# Varying a nanobody against a RidA family protein

A protein surface that mixes charged, polar and oily side chains poses a problem of balance. A binder has to shield the oily groups from water without stranding the polar ones, and it has to fit around helices that offer little give. The site considered here, on a RidA family protein from Pseudomonadota, was a largely helical surface of this kind, and the binder was a 116-residue nanobody. All structures and changes in binding described below were predicted, not measured.

Target sequence: MKPQTIHPEGWAPALGYANGMLMADGTLHIGGQIGWNAEKRFERHDFIGQMEQVLENIAAIVRAAGGDVDDIGRLTWFVKDKAEYMAHQGEIGQAYRRVLGRHFPAMSLVVVKDLVEDEALLEIEATAYIAPRESDLNRR

Starting nanobody: EVQLVESGGGLVQPGRSLTLSCAASGFTVSDYVMGWYRQAPGKQRELVAAIIAGSEAYADSVKGRFTISRDNAKNSIYLQMNSLRPEDTALYYCAANEFWEDEYYWGQGTQVTVSS

Residues are numbered sequentially along each chain, not by an antibody scheme. In the starting model, the nanobody's CDR2 loop lay against target K82, A83 and M86, while CDR3 reached target residues that included Q89, Q94, R97 and several aromatics. Each variant was made from the parent sequence, meaning the best design up to that point, and compared with it. Mutations always refer to the nanobody.

## F99W

F99, in CDR3, only grazed target Y85 and Q89, and the mutation enlarged its ring to an indole. The predicted effect of F99W on binding was neutral. The variant could not be placed reliably on the target, so the tryptophan's contacts were unknown. The parent sequence was kept.

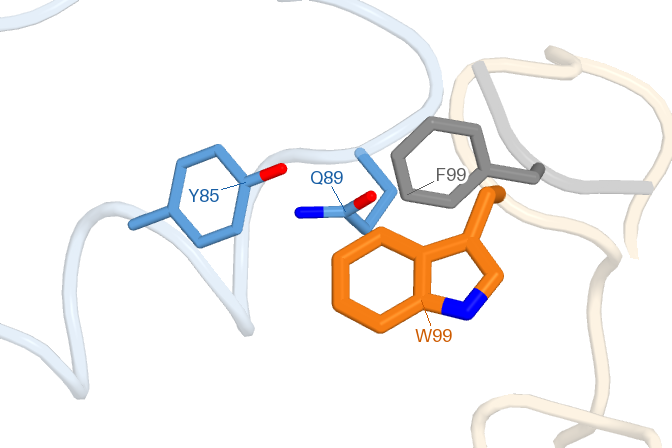
F99W beside target Y85 and Q89, with the old side chain in gray, the new one in orange and target residues in blue. Throughout, dashed lines are the polar contacts of just the one model drawn; the discussion ignores those that don't recur across predictions.

## A57R

The methyl group of A57, in CDR2, rested against target A83 and M86. In the A57R variant, predicted recognition of the target was poorer than in the parent sequence. No dependable model of the complex emerged, but a long, charged side chain may have been hard to accommodate so close to the target helix. Alanine stayed.

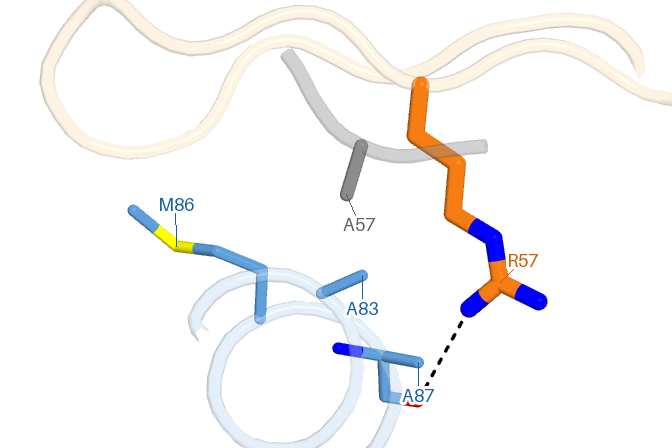
A57R with target A83, M86 and A87.

## E56V

E56, also in CDR2, made only glancing contact with target M86, and E56V replaced its charge with a small hydrophobic branch. Computed binding to the target was essentially unaltered. Valine was just as marginal to M86, which suggested that this side chain was poorly placed to use the methionine. The mutation was not kept.

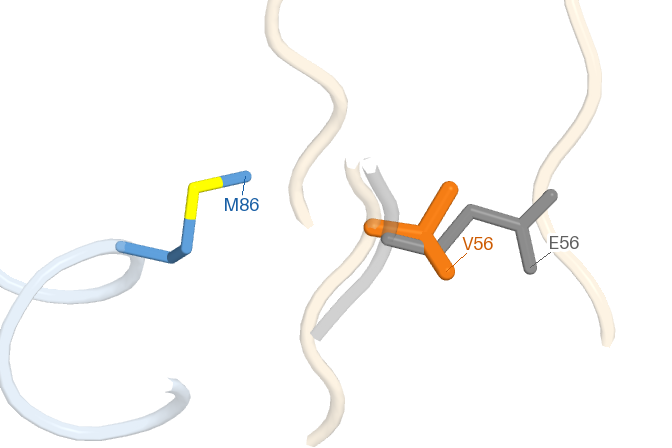
E56V near target M86.

## A57F

A57F put a flat, uncharged ring where alanine met target A83 and M86. Predicted affinity declined from that of the parent sequence. Without a trustworthy pose the cause remained uncertain, although the similar results for arginine and phenylalanine pointed to size more than charge. Alanine was again retained.

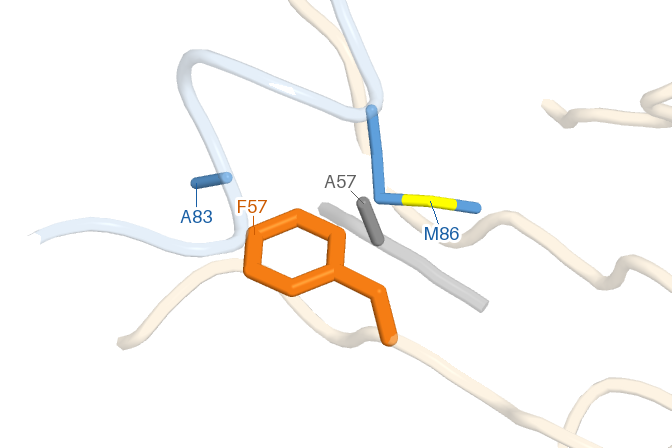
A57F with target A83 and M86.

## Y104K

Nanobody Y104, in CDR3, lay against target G90 and hydrogen-bonded to its backbone. The binder bearing Y104K outperformed the parent sequence in predicted binding.

The lysine bonded to the backbone of target A87 instead, and contacts changed elsewhere too. Nanobody L47 now met target A83, nanobody N97 met target Q89, and nanobody W100 gained a backbone hydrogen bond with Q89, while nanobody A57 lost touch with target M86. A flexible amine suits an exposed backbone carbonyl, and removing the ring may have let the surfaces settle together differently. Y104K was carried forward.

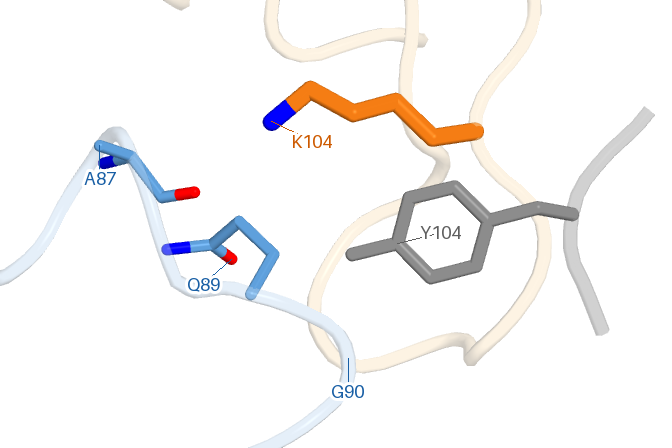
Y104K with target A87, Q89 and G90.

## W100Q/D102F

This variant changed two CDR3 residues. W100 nestled among target W77, I92, G93, Y96, F104 and M107, with a hydrogen bond to Y85 and backbone hydrogen bonds to Q89 and R97. Nanobody D102 lay against target Q94, hydrogen-bonded to it and formed a salt bridge with target R97.

The predicted effect of W100Q/D102F on binding was strongly detrimental, and no reliable arrangement of the complex was obtained. The pair removed both a large ring from a hydrophobic pocket and a charge from beside an arginine, so this variant alone could not apportion the loss. Neither mutation was kept.

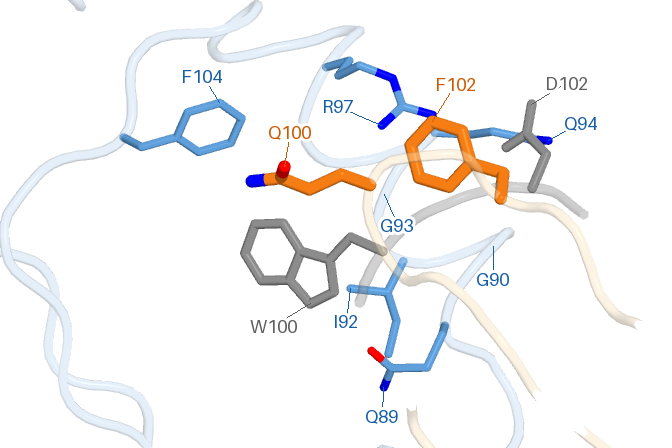
W100Q/D102F laid onto the earlier design's pose, with target residues including I92, Q94, R97 and F104.

## S55T/F99P

In the parent sequence, S55 of CDR2 hydrogen-bonded to target K82, and F99 of CDR3 now leaned on target Y85. In the S55T/F99P variant, modelled recognition of the target was improved.

Threonine preserved the bond to K82, while proline only brushed target Q89, so new contacts did not explain the gain. Proline restricts the backbone and might have steadied the loop next to nanobody W100, and threonine might have held its hydroxyl more firmly in place. Neither was tested alone, and both entered the parent sequence.

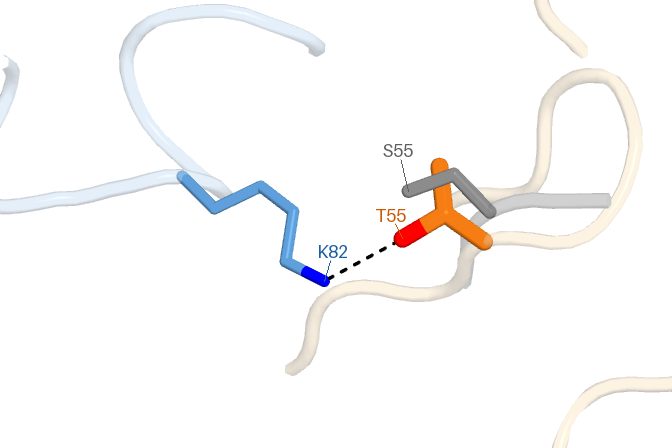
S55T beside target K82.

## D102S

D102S shortened and neutralized the aspartate that hydrogen-bonded to target Q94 and paired with the charge of target R97. The computation gave about the same binding as for the parent sequence. Serine formed hydrogen bonds to both residues, suggesting that a small polar group could stand in for the salt bridge. Aspartate remained in place.

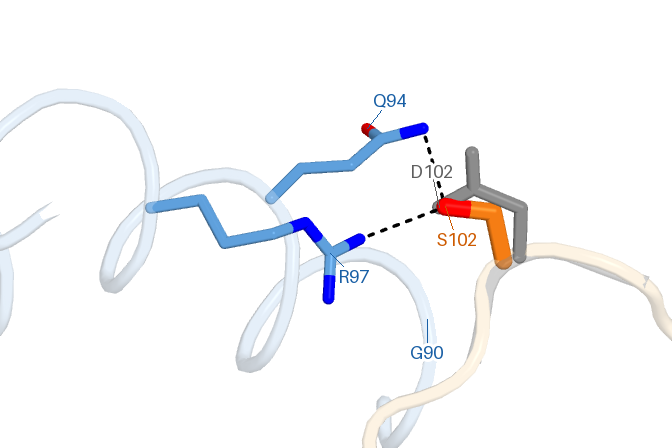
D102S with target G90, Q94 and R97.

## I52E/E101S

I52, in CDR2, sat against target M86. E101, in CDR3, had formed salt bridges with target R97 and R102 in the starting model, but by now only skirted Q89, G90 and R97. Predicted affinity for I52E/E101S showed no real departure from the parent sequence.

Glutamate at 52 scarcely reached M86, and serine at 101 stayed at the fringe of Q89 and G90. Either both original side chains contributed little or the two effects offset each other. The pair was not adopted.

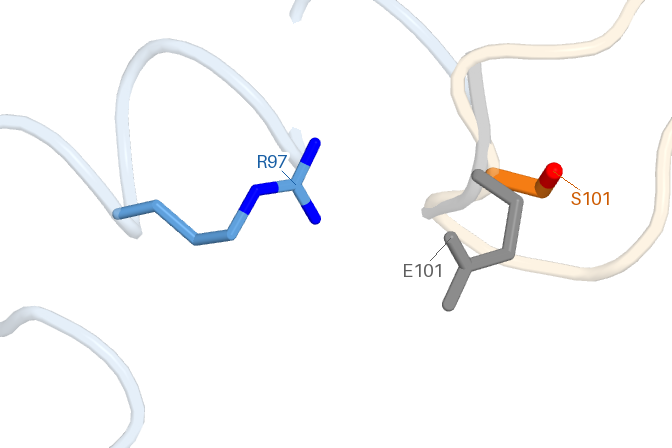
E101S near target R97.

## Y58F

Y58F removed the hydroxyl from a CDR2 tyrosine that had minimal contact with target A83. The binder bearing it was predicted to perform like the parent sequence. Phenylalanine was equally peripheral, so the hydroxyl probably did little at the interface. Tyrosine was retained.

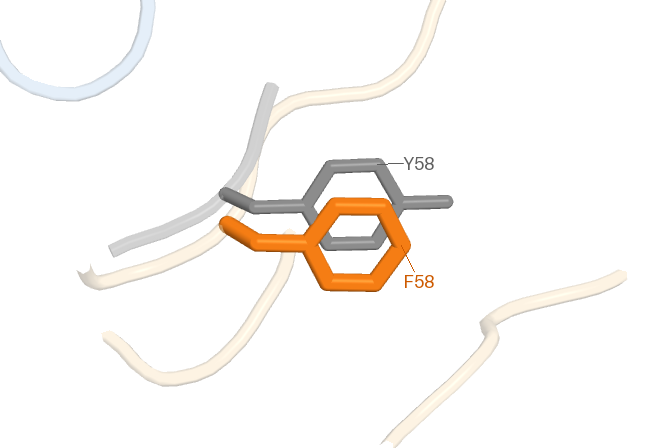
Y58F, with no target residue close enough to be drawn.

## I52Y

I52Y exchanged the branched side chain lying against target M86 for an aromatic one. Its predicted effect on binding was favorable. The tyrosine made only slight contact with M86, so the modelled contacts did not account for the improvement. An influence on the shape of CDR2 was possible but not shown. I52Y joined the parent sequence.

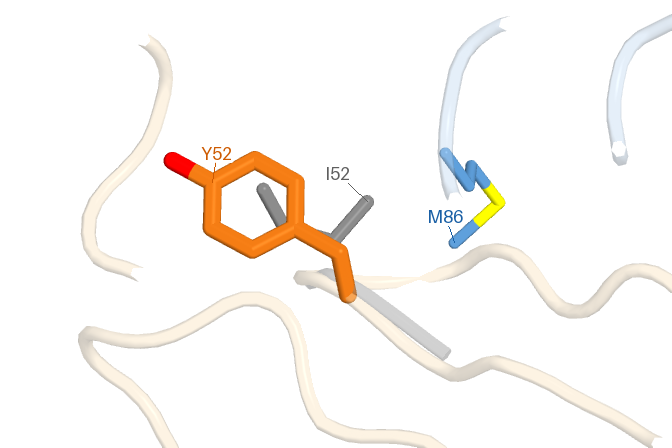
I52Y beside target M86.

## W100H

W100 still filled the pocket lined by target W77, I92, G93, Y96, F104 and M107, and hydrogen-bonded to target Y85. In the W100H variant, predicted recognition of the target was far poorer than in the parent sequence.

The complex could not be modelled with confidence. Histidine can donate a hydrogen bond as tryptophan does, but its smaller, more polar ring probably could not cover the same hydrophobic surface. Tryptophan stayed.

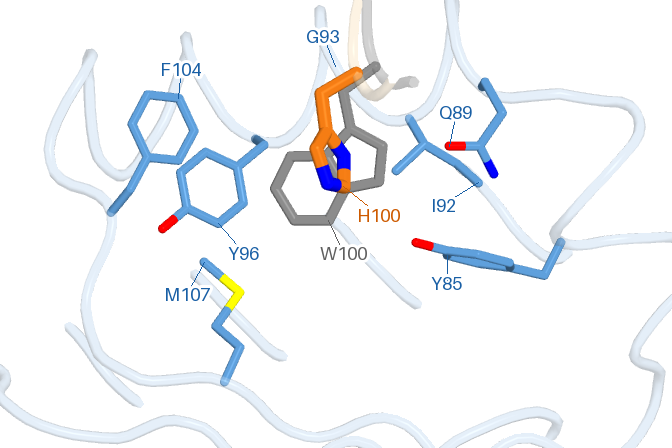
W100H among target residues including Y85, I92, Y96, F104 and M107.

## W100F

W100F offered the same pocket a purely hydrocarbon ring in place of the indole. Computed binding to the target was much weaker.

Phenylalanine kept most of the pocket contacts and the backbone hydrogen bonds, and nanobody E101 gained a salt bridge with target R102. However, the ring no longer reached target M107, and it touched target Y85 without hydrogen-bonding to it. Aromatic character alone therefore seemed insufficient, and the pocket likely favored both the reach and the NH group of an indole. The mutation was discarded.

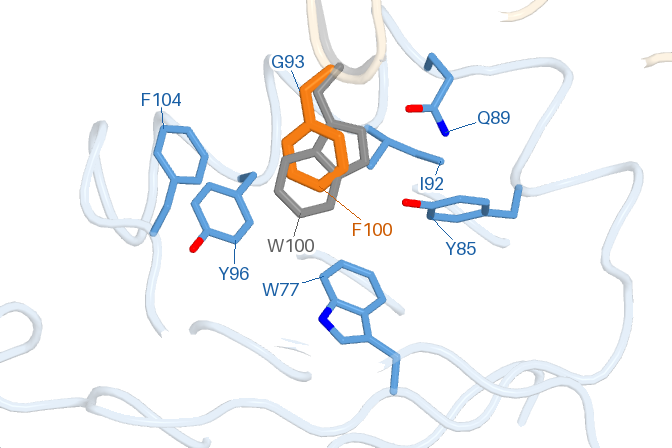
W100F among target residues including W77, Y85, I92, Y96 and F104.

## A57W/E101V

At this stage nanobody A57 was tucked against target K82 and A83, while nanobody E101 lay at the margins of target Q89, G90, R97 and R102. Predicted affinity for A57W/E101V fell steeply from that of the parent sequence.

The tryptophan contacted target A83, E84, A87 and H88 and hydrogen-bonded to E84, while valine hardly met Q89 and G90. The binder also shifted, separating its V33 from target M86 and its L47 from target A83 and A87. The new contacts thus appeared to come at the expense of existing ones, though either mutation could have caused the decline. Both were dropped.

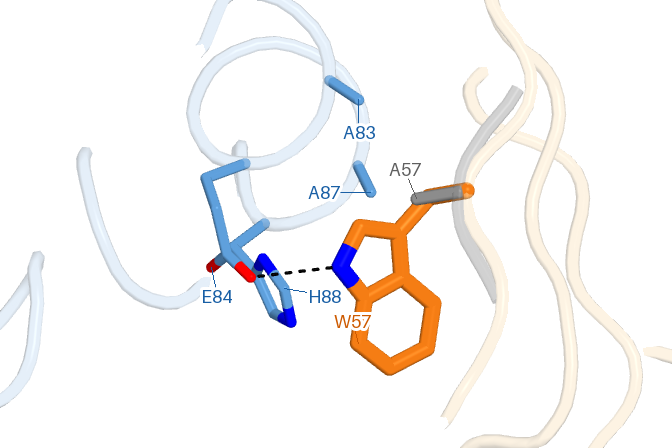
A57W with target A83, E84, A87 and H88, the old binder laid onto the new pose.

## A57Y/W100D

Here tyrosine replaced the alanine next to target K82 and A83, and aspartate replaced the tryptophan in the hydrophobic pocket. The binder bearing A57Y/W100D was predicted to underperform the parent sequence by a wide margin.

Its position on the target was too uncertain to interpret. Burying a carboxylate among nonpolar groups is generally costly, and both positions had already proved sensitive to single mutations, so both may have contributed. The parent sequence was unchanged.

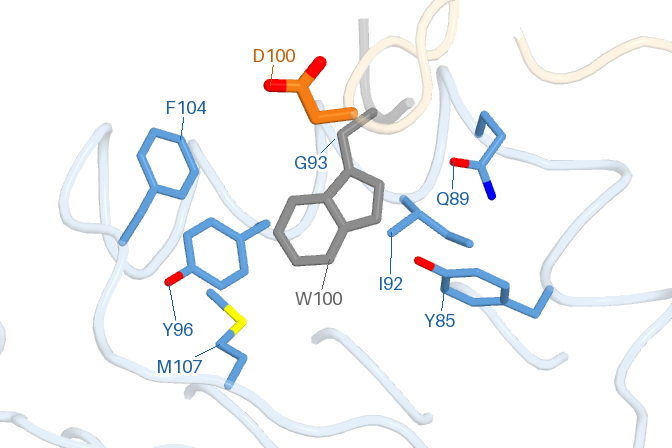
W100D laid onto the earlier design's pose, with target residues including Y85, I92, Y96 and F104.

## T55R

Nanobody T55 hydrogen-bonded to target K82 and rested against target M86. The predicted effect of T55R on binding was detrimental. Arginine lost the hydrogen bond and retained only a faint contact with M86. A hydroxyl can accept a hydrogen bond from lysine, whereas arginine brings a like charge, which plausibly explained the loss. Threonine was kept.

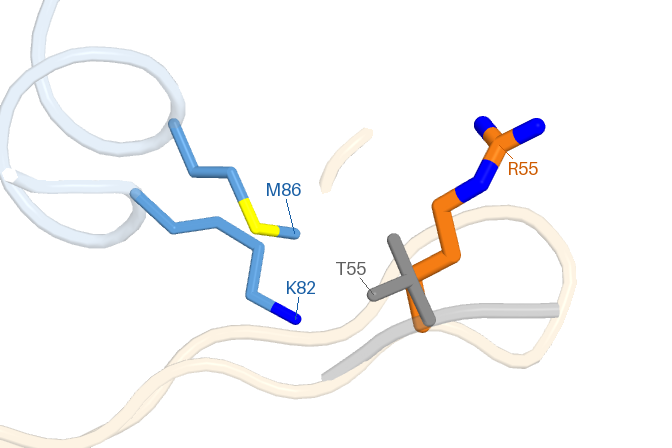
T55R with target K82 and M86.

## E101T

Nanobody E101 made only passing contact with target Q89, G90, R97 and R102. In the E101T variant, predicted recognition of the target was much poorer than in the parent sequence.

Threonine remained loosely near Q89 and G90 but reached neither arginine. Lost charge attraction was at most a partial explanation, since serine had been tolerated alongside I52E in an earlier parent sequence. Threonine, like the valine tried with A57W, branches next to the backbone and may have strained the loop beside nanobody W100, though the contacts did not establish this. Glutamate stayed.

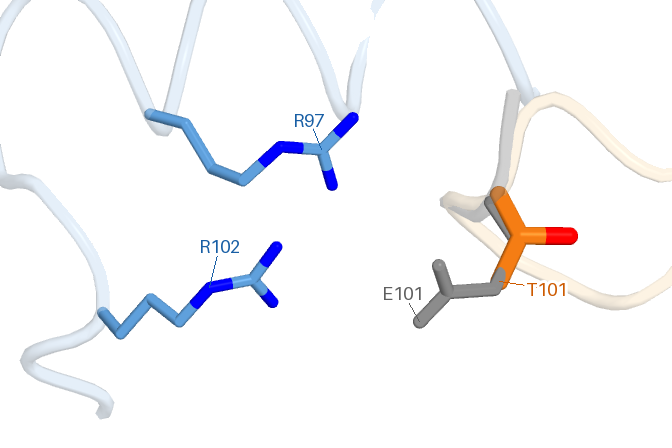
E101T with target R97 and R102.

## A57N

A57N placed a modestly larger, polar amide where alanine met target K82 and A83. Computed binding to the target was far weaker.

Asparagine lay against target A87 instead. Nanobody Y52 gained contacts with target M86 and Q89, and nanobody E101 formed a salt bridge with target R97. As in A57W/E101V, however, nanobody V33 parted from target M86 and nanobody L47 from target A83 and A87. Even a moderate enlargement at 57 seemed to disturb how the binder sat on the helix, and the mutation was not kept.

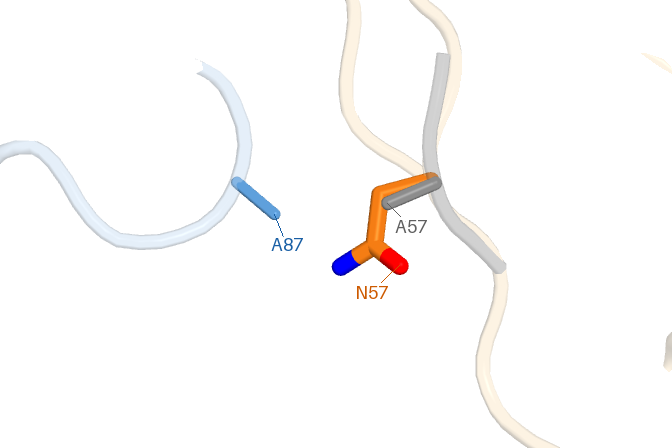
A57N with target A87, the old binder laid onto the new pose.

## The resulting design and what the target favored

The best design carried I52Y/S55T/F99P/Y104K. Its predicted binding was far better than that of the starting nanobody, and its interface was modelled with moderate confidence.

Final sequence: EVQLVESGGGLVQPGRSLTLSCAASGFTVSDYVMGWYRQAPGKQRELVAAIYAGTEAYADSVKGRFTISRDNAKNSIYLQMNSLRPEDTALYYCAANEPWEDEKYWGQGTQVTVSS

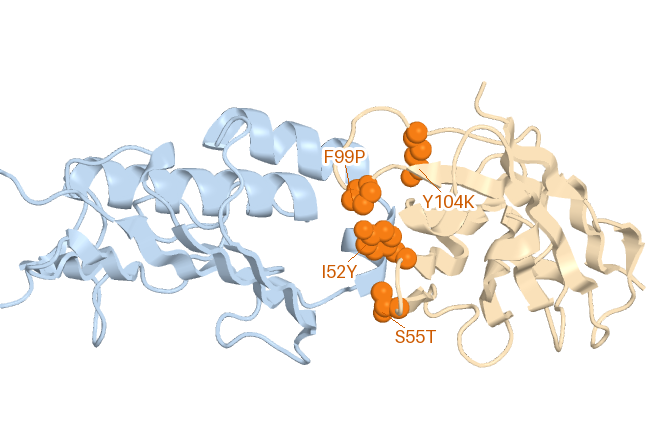
The whole final complex, with the target in pale blue, the binder in pale orange and side chains that differ from the start as orange spheres.

Above all, the predictions favored tryptophan at nanobody position 100, filling the pocket of target W77, I92, G93, Y96, F104 and M107 and hydrogen-bonding to Y85. Elsewhere in CDR3, they favored lysine over tyrosine at 104, where it reached the backbone of target A87. At 102, either aspartate or serine served as a polar partner for target Q94 and R97.

In CDR2, the predictions favored alanine at 57, a small hydroxyl-bearing residue at 55 facing target K82, and tyrosine at 52, the last for reasons the contacts left open. Threonine at 55 and proline at 99 were supported only as a pair. Nanobody V33, Y37, L47, A50 and N97 completed the surface against target A83, M86, A87 and Q89, but were not varied.

The mutations tried at the peripheral positions 56 and 58 made little predicted difference. The changes to avoid, on these predictions, were a smaller side chain at 100, a larger one at 57, arginine at 55, and threonine or possibly valine at 101.